Student: The target is a MORN repeat variant from Bacteroidales.

Target sequence: MKPRVDSRVETIRREITKSRIDEVVGDIYIIYTSAKIGFGEAIYDKGSYFKVVKNYYPSKSIETKGVAFNEGTPVGIWYYFDESGHLTKEENSDEGYDFSPDDIIAYCVKHKIKLPKGYHDSGFHTRVMKQELDGKKVWTIWHQVVGDKIEEIVLDGKTGRELKKRIIPFHNP

Starting minibinder: MVEMLFRLFEFNKQNIQEQYDVAMELAKIFPSIKSEKIKKRILEVLEIVFDEEKVEELIYGSNR

Computed backbone of the complex, before any changes:
């Protein structure tokens, strides 16, 4: 179910005339962002747990690209480029995560945790993050539970074993 | 909520669109923050994403 990203150099194909542009083409939702640090492009598919992420230098040349959970961490191979367009690095963002992104999806389904598909513009949505805690690679899941509370679940990155589960307040500042 | 947003900003260093969205949310809550230390940290995040003119607009634009 992961969209495809390749190692080819590219430039952003759209003129970005304001800080954010939203575009809809069928089941595809695209967000273009313009900031001091460069341009962003996020491509969501209504039926997918994953989005394509592309980051561009202010010069409009691709800086990095890869796949991520719709609300969360990079997955799979990410490609890095210098400003001249040379591929400088390929990184397996799942290195050390034998409990895979697909295993996370299965975990969420099994535990009735609603993992978002496609783009959603409001409300809190389940987030999946990768962390290192005391040298251990873990998955961290934040999902809303009854009321205004967020449950944090920490899973061993290699085995998927539940290491920690706690309630953190979902409070407005 | 603000600590969650700071964590998200740090986790999404490889995602300009996500960092933009987190920065916008931090700007939105800035007036309701009482701690000067937290306000300073929010401004630091905003200055990574936006130039000075945009930061001033986001923080003080409600006066327009």
């Amino acid at each position: 179910m992961k969209p495809r990203v390749d190692s080819r150099v590219e430039t952003i194909r759209r003129e970005i005339t304001k800080s954010r542009i939203d575009e809809v083409v069928g089941d595809i939702y695209i967000i273009y962002t313009s900031a001091k640090i460069g341009f962003g492009e996020a491509i969501y598919d209504k039926g997918s747990y994953f989005k394509v992420v592309k980051n561009y230098y202010p010069s409009k040349s691709i800086e990095t690209k890869g796949v991520a959970f719709n609300e969360g961490t990079p997955v799979g191979i990410w490609y890095y480029f210098d400003e001249s367009g040379h591929l400088t690095k390929e990184e397996n963002s799942d290195e050390g995560y034998d409990f895979s992104p697909d295993d996370i999806i299965a975990y969420c389904v099994k535990h009735k945790i609603k993992l978002p598909k496609g783009y959603h513009d409001s409300g809190f949505h389940t987030r999946v993050m990768k962390q290192e805690l005391d040298g251990k690679k873990v998955w961290t899941i934040w999902h809303q539970v009854v009321g205004d509370k967020i449950e944090e679940i920490v899973l061993d990155g290699k085995t998927g074993r539940e290491l920690k589960k706690r309630i953190i307040p979902f409070h407005n500042p | 909520m603000v600590e969650m947003l700071f964590r998200l900003f740090e986790f999404n260093k490889q995602n300009i669109q996500e960092q933009y969205d987190v920065a916008m949310e931090l700007a939105k809550i800035f007036p309701s923050i009482k701690s000067e230390k937290i306000k300073k940290r929010i401004l630091e995040v905003l200055e990574i994403v936006f130039d000075e003119e945009k930061v001033e607009e986001l923080i003080y634009g409600s006066n327009r």

All structures and binding outcomes here are computed rather than measured.

The first step swaps F11->L and E18->A in the binder. I'm worried that might wreck binding. Should I be?

Tutor: No, it is predicted to enhance binding greatly, and this becomes the reference. In helix 1, L11 rests against target M129 and Q131, as F11 does. In helix 2, A18 gives up a salt bridge to target R127 but removes a negative charge near target E71. Less repulsion or a better leucine fit may help, though the swaps aren't tested separately.

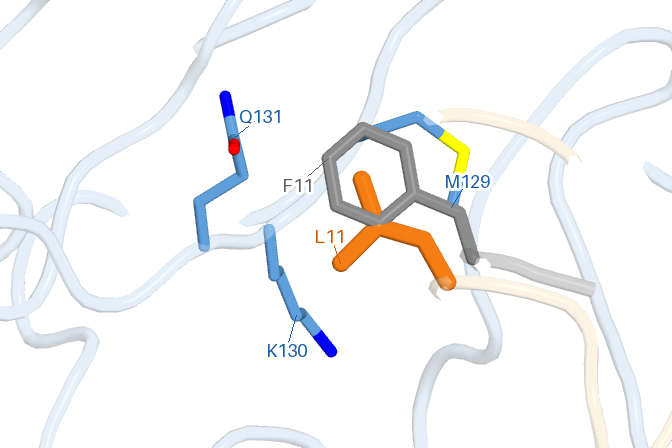
F11->L beside target M129 and Q131, with the old side chain gray, the new one orange and target residues blue. Dashes in these pictures mark polar contacts in a single prediction; the text goes by what most predictions agree on, which may be fewer bonds.

Student: Is M4->I, L11->N, N15->L and F50->E an upgrade or a downgrade?

Tutor: A large predicted downgrade. In helix 1, I4 trades target F124 for I168, and N11 loses target Q131. The binder's loops gain contacts, L15 with target P74 and W78, and E50 with target S34 and A35. A polar asparagine may suit the greasy target M129 poorly, but any of these swaps could contribute.

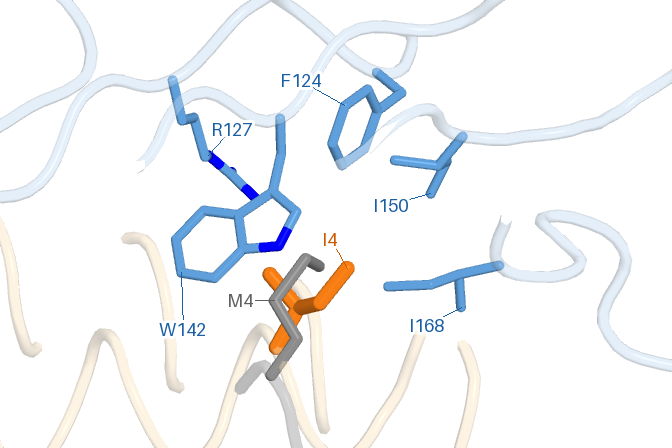
M4->I with target F124, W142, I150 and I168.

Student: Is I16->L with F50->W predicted to strengthen or weaken binding?

Tutor: To weaken it greatly. In helix 2, L16 keeps the backbone hydrogen bond to target N55 and reaches A35, but stops nestling against G38 and N55. W50, like F50, only grazes the target. The site around binder position 16 may prefer a side chain that branches close to the backbone.

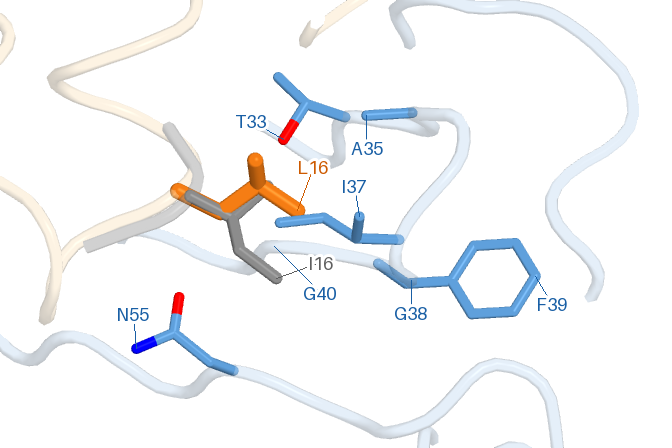
I16->L with target A35, I37, F39 and N55.

Student: Should I worry about M4->E with R7->N?

Tutor: Yes, binding is predicted to worsen sharply. M4 lies against target F124, W142 and I150, while R7 leans on target W142 and forms a salt bridge with E152. Neither replacement holds a lasting contact, and binder L8 also loses target W142. These polar side chains probably cover that hydrophobic patch badly.

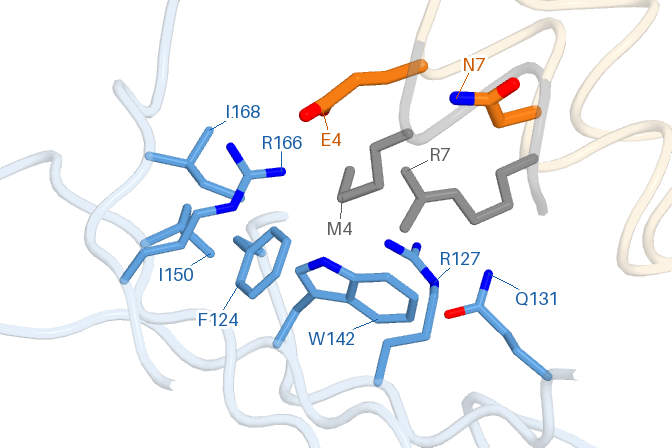
M4->E and R7->N with target F124, W142 and I150.

Student: Upgrade or downgrade for L11->A with E25->Q?

Tutor: A steep downgrade in predicted binding. A11 still touches target M129 but no longer Q131. In helix 2, the neutral Q25 cannot keep the salt bridge to target R127. Both the smaller side chain and the missing charge could matter.

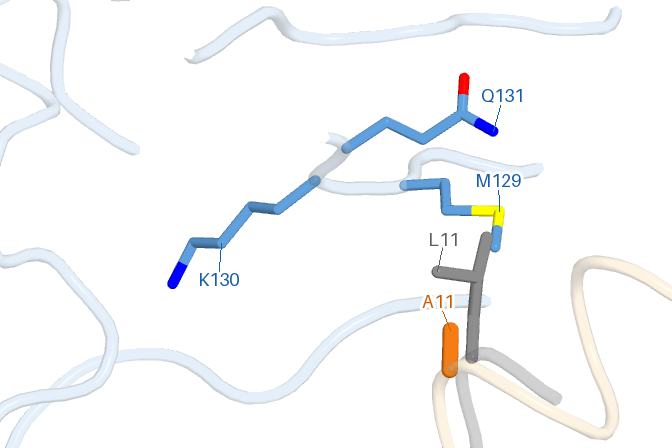
L11->A with target M129, K130 and Q131.

Student: Do L11->Y, I16->R, E25->D and I33->V strengthen or weaken binding?

Tutor: They are predicted to weaken it substantially. Y11 adds target K130, and R16 gains a salt bridge to target E63 and a hydrogen bond to the Y56 backbone, while losing G40. D25 loses target R127, and loop residue V33 shifts from target N172 to P173. Placing a charge in isoleucine's largely nonpolar site may cost more than the new bonds repay.

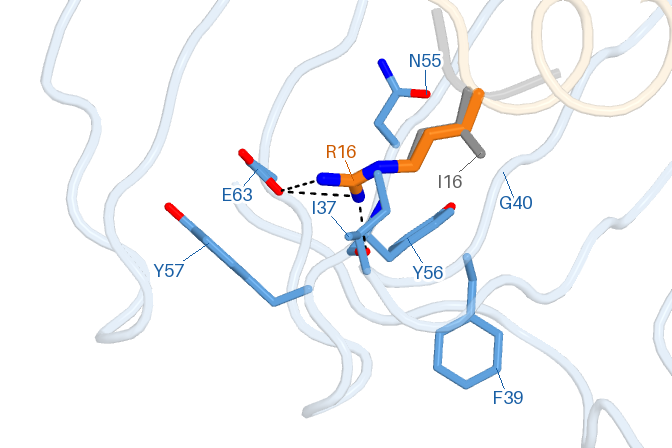
I16->R with target G40, N55, Y56 and E63.

Student: Could L11->I with E25->Y wreck binding?

Tutor: Yes, predicted binding is far worse. In the reference, L11 meets target M129 and Q131, and E25 pairs with target R127. The variant can't be placed reliably on the target, so there are no new contacts to explain the drop.

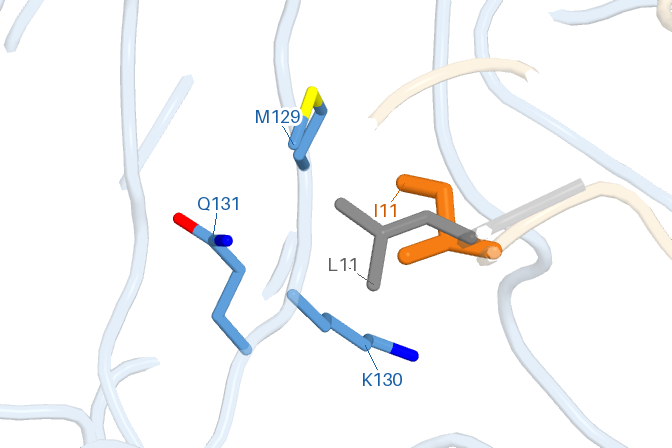
L11->I with target M129, K130 and Q131.

Student: Is I33->V with V55->I an upgrade or a downgrade?

Tutor: Neither; it is a sideways move in the predictions, and the reference stays. V33 drops the contact with target N172, while binder position 55, in helix 4, has no persistent contact either way. The touch on N172 looks dispensable.

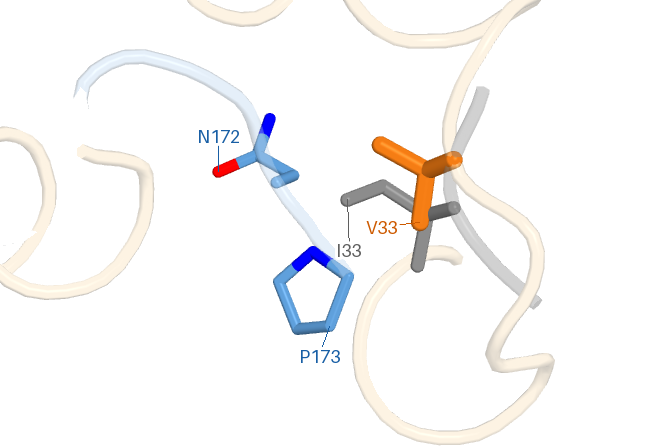
I33->V with target N172 and P173.

Student: Is R7->F with I33->L expected to strengthen or weaken binding?

Tutor: Expected to weaken it. F7 keeps target W142 and adds M129 and Q131, but forfeits the E152 salt bridge. L33 loses target N172. Nearby, binder M4 loses target F124 and binder L8 loses target M129, so the new ring may unsettle how helix 1 sits.

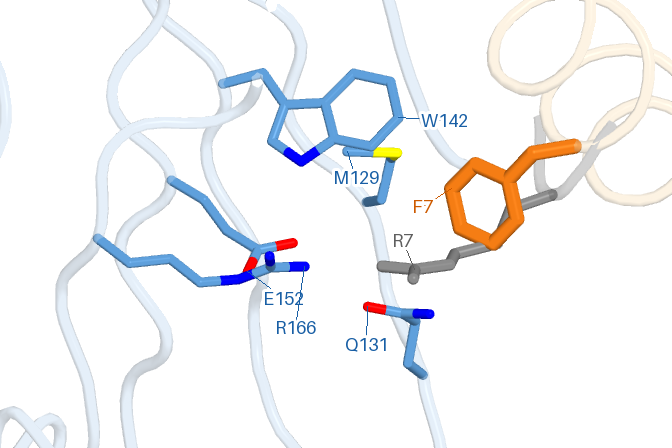
R7->F with target M129, Q131, W142 and E152.

Student: I'm uneasy about M4->L with D51->N. Should I be?

Tutor: No, this step seems to leave predicted binding alone, and it isn't kept. L4 holds target F124 and W142, while binder M1 picks up target I150. Binder loop position 51 only brushes target K36 either way. Leucine appears to be a workable hydrophobic stand-in for methionine.

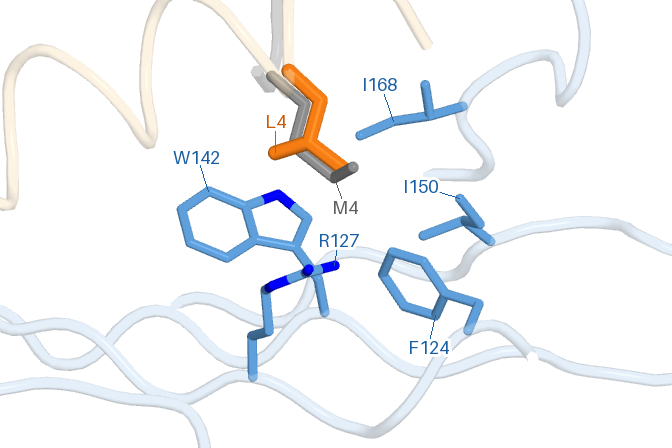
M4->L with target F124, W142 and I150.

Student: What about M4->W, I16->K, Q17->W and Y20->T: upgrade or downgrade?

Tutor: A major predicted downgrade. W4 keeps target F124 and W142. K16 pairs with target E63 but leaves G38, F39 and G40. Also in helix 2, W17 loses hydrogen bonds to target Y44 and K51, and T20 loses target S19. Again, a salt bridge from position 16 doesn't appear to make up for the accompanying losses.

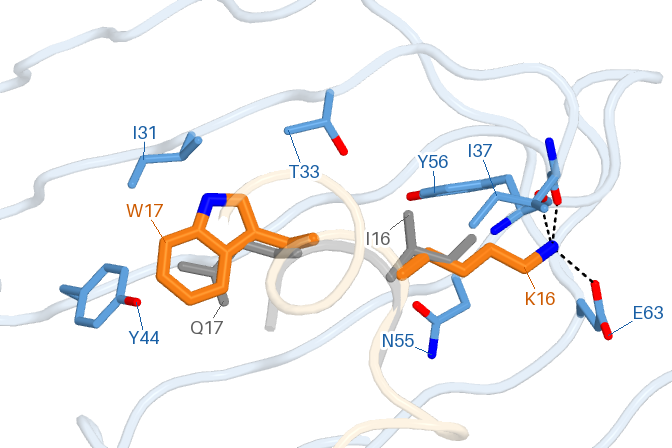
I16->K and Q17->W with target I37, Y44, N55 and E63.

Student: Do M4->Y, L5->V, E25->A and F50->Y strengthen or weaken binding?

Tutor: They are predicted to weaken it severely. The swaps replace the methionine on target F124, W142 and I150 and remove the charge paired with target R127, while binder L5 and F50 are marginal contacts to begin with. No trustworthy bound arrangement emerges, so the cause stays open.

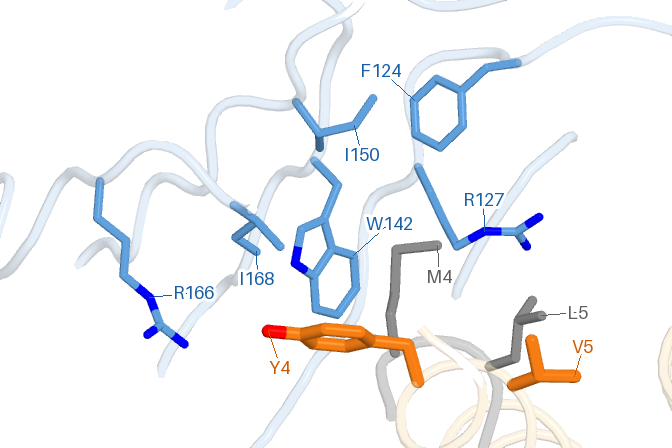
M4->Y and L5->V with target F124, R127 and W142.

Student: Should I fear for binding with Q14->H, N15->D, Q17->P and F50->M?

Tutor: No, binding is predicted to improve, and this becomes the reference. In the loop before helix 2, H14 keeps target N55 and W78, adds P74 and hydrogen bonds to the G72 backbone. D15 keeps target V53 and gains a salt bridge with K51. P17 exchanges glutamine's hydrogen bonds for close contact with target T33, G40 and E41, and proline often suits a helix's first turn. M50 only skims target K36. The gain plausibly comes from positions 14, 15 and 17, though no swap is isolated.

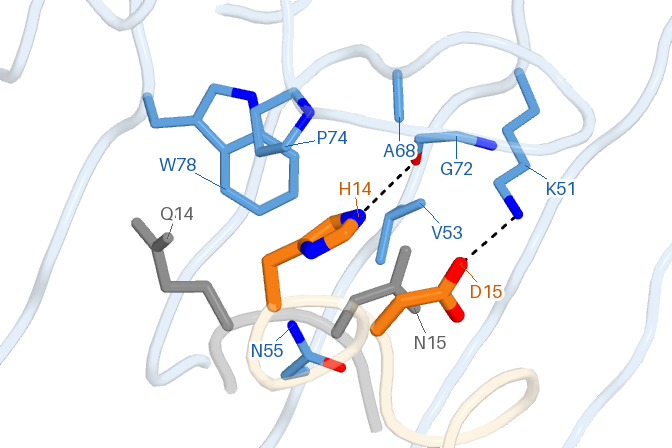
Q14->H and N15->D with target K51, V53, G72, P74 and W78.

Student: Against that reference, is M4->S, R7->A, Y20->V and D21->W an upgrade or a downgrade?

Tutor: A predicted downgrade. S4 still meets target W142 and F170, but A7 loses target E152 and hardly reaches W142. V20 keeps target T33 without S19 or A35, and W21 loses the salt bridge to target R20. Thinner contact along both helices is a likely cause.

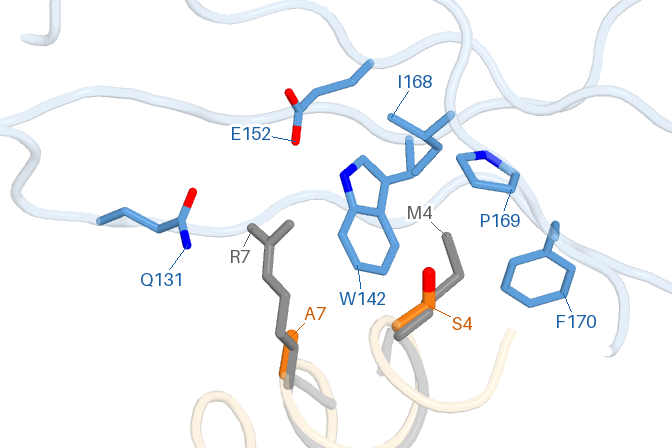
M4->S and R7->A with target W142, E152 and F170.

Student: Stronger or weaker with I16->V, P17->Q, E25->Q and I48->P?

Tutor: Predicted to be weaker. The shorter V16 loses target T33 and I37. Q17 regains its hydrogen bond to target Y44 but leaves T33, G40 and E41. Binder positions 25 and 48 have little contact before or after, although proline at 48 could disturb helix 3.

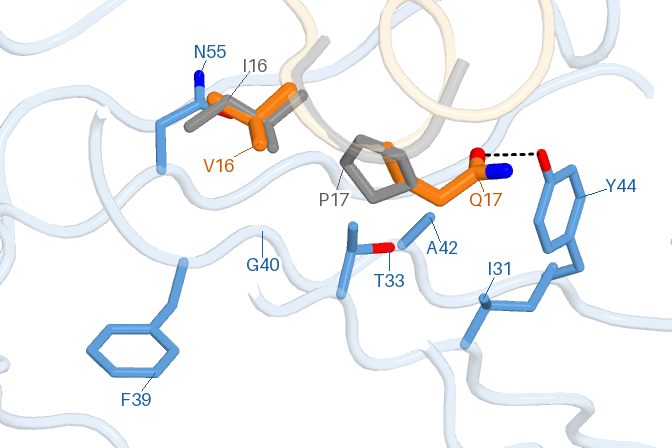
I16->V and P17->Q with target T33, G40, A42 and Y44.

Student: Might M4->T, P17->I, E25->D and V49->A damage binding?

Tutor: Yes, binding is predicted to worsen. T4 adds a hydrogen bond to the backbone of target P169, I17 adds target I31 and Y32, and D25 settles against target P173. However, A49 in helix 3 loses the backbone pairing with target K36, and binder Y20 loses target S19 and A35. Those losses may outweigh the additions.

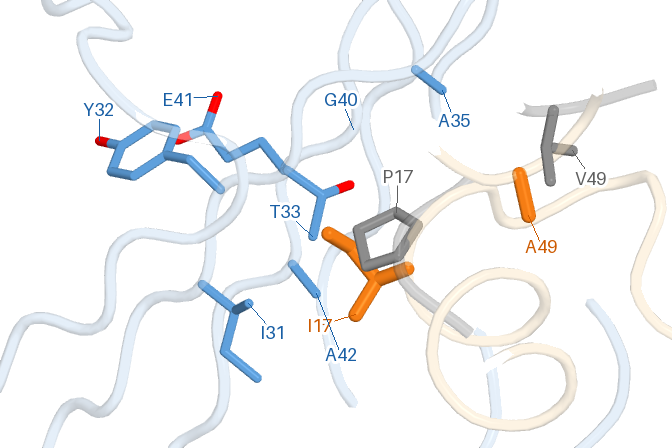
P17->I and V49->A with target I31, Y32, T33 and A35.

Student: Is R7->E, L11->I, H14->F and I16->V an upgrade or a downgrade?

Tutor: Neither; predicted binding is about level, so the reference stands. E7 keeps target W142, losing both the attraction to E152 and the like charge near R166. I11 keeps target M129. F14 loses the bond to target G72 but adds A68 and T73, and V16 loses target I37 and F39. Gains may offset losses, or each swap may be mild.

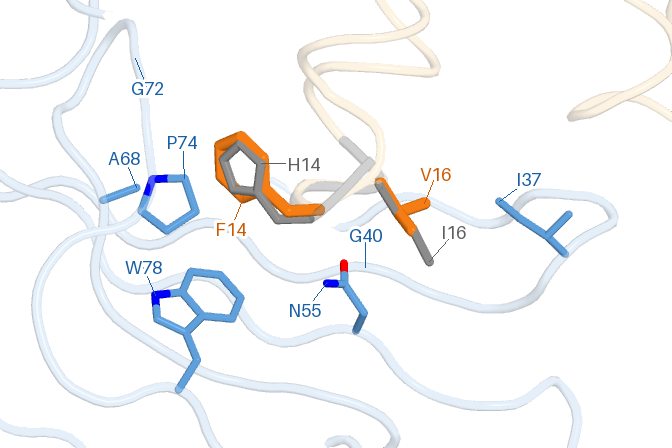
I16->V and H14->F with target I37, N55, A68, P74 and W78.

Student: Is D15->A with I16->A predicted to strengthen or weaken binding?

Tutor: Predicted to weaken it. A15 keeps target V53 but loses the K51 salt bridge. A16 retains only its backbone hydrogen bond to target N55. This suggests that the side chains here contribute beyond what the backbone supplies.

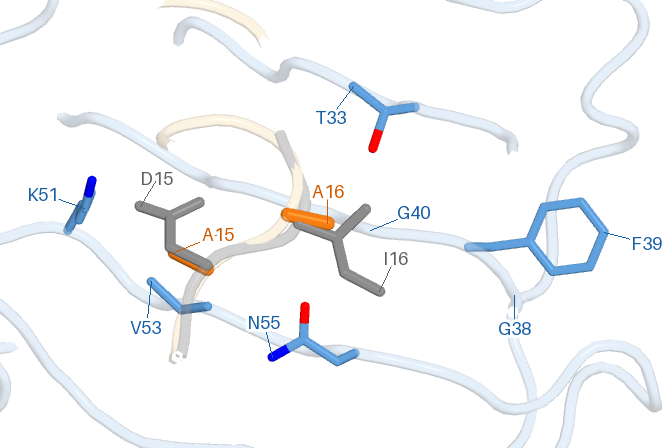
I16->A and D15->A with target F39, K51, V53 and N55.

Student: Which design comes out best overall?

Tutor: The one carrying F11->L and E18->A, followed by Q14->H, N15->D, Q17->P and F50->M. It is predicted to bind far better than the start, with a confidently modelled interface.

Final sequence: MVEMLFRLFELNKHDIPAQYDVAMELAKIFPSIKSEKIKKRILEVLEIVMDEEKVEELIYGSNR

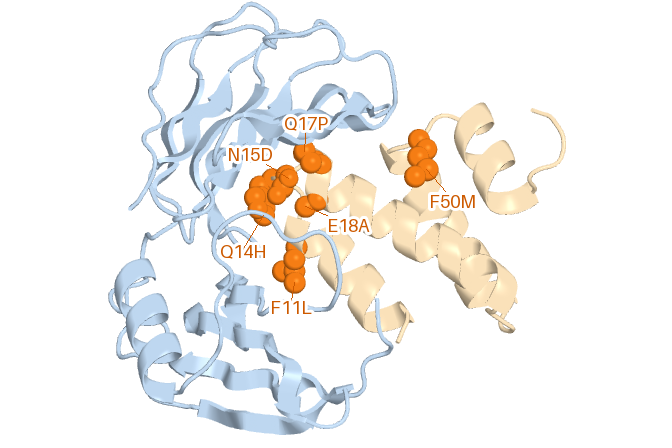
The whole final complex, with the target pale blue, the binder pale orange and side chains that differ from the start as orange spheres.

Student: So what does this target want from a binder?

Tutor: The predictions favor a close fit where the binder's loop enters helix 2. That means a ring at 14 against target P74 and W78, aspartate at 15 beside target K51, isoleucine at 16 among target T33, I37, F39 and G40, and proline at 17. The backbone at 14 and 16 bonds to target N55. Further along, they favor Y20 over target S19, T33 and A35, D21 opposite target R20, and backbone bonds from E47 and V49 to target K36.

On helix 1, they favor medium-sized hydrophobic side chains: methionine or leucine at 4 and leucine at 8 against target W142, and leucine, or possibly isoleucine, at 11 against target M129. Binder R7 also covers W142, though its salt bridge appears negotiable. A small neutral residue at 18 may help by avoiding repulsion from target E71.

They disfavor designs with polar residues at 4 or 11, a positive charge or alanine at 16, or smaller side chains at 20. Since the swaps come in groups, these preferences are inferences, and added contacts alone don't ensure better predicted binding.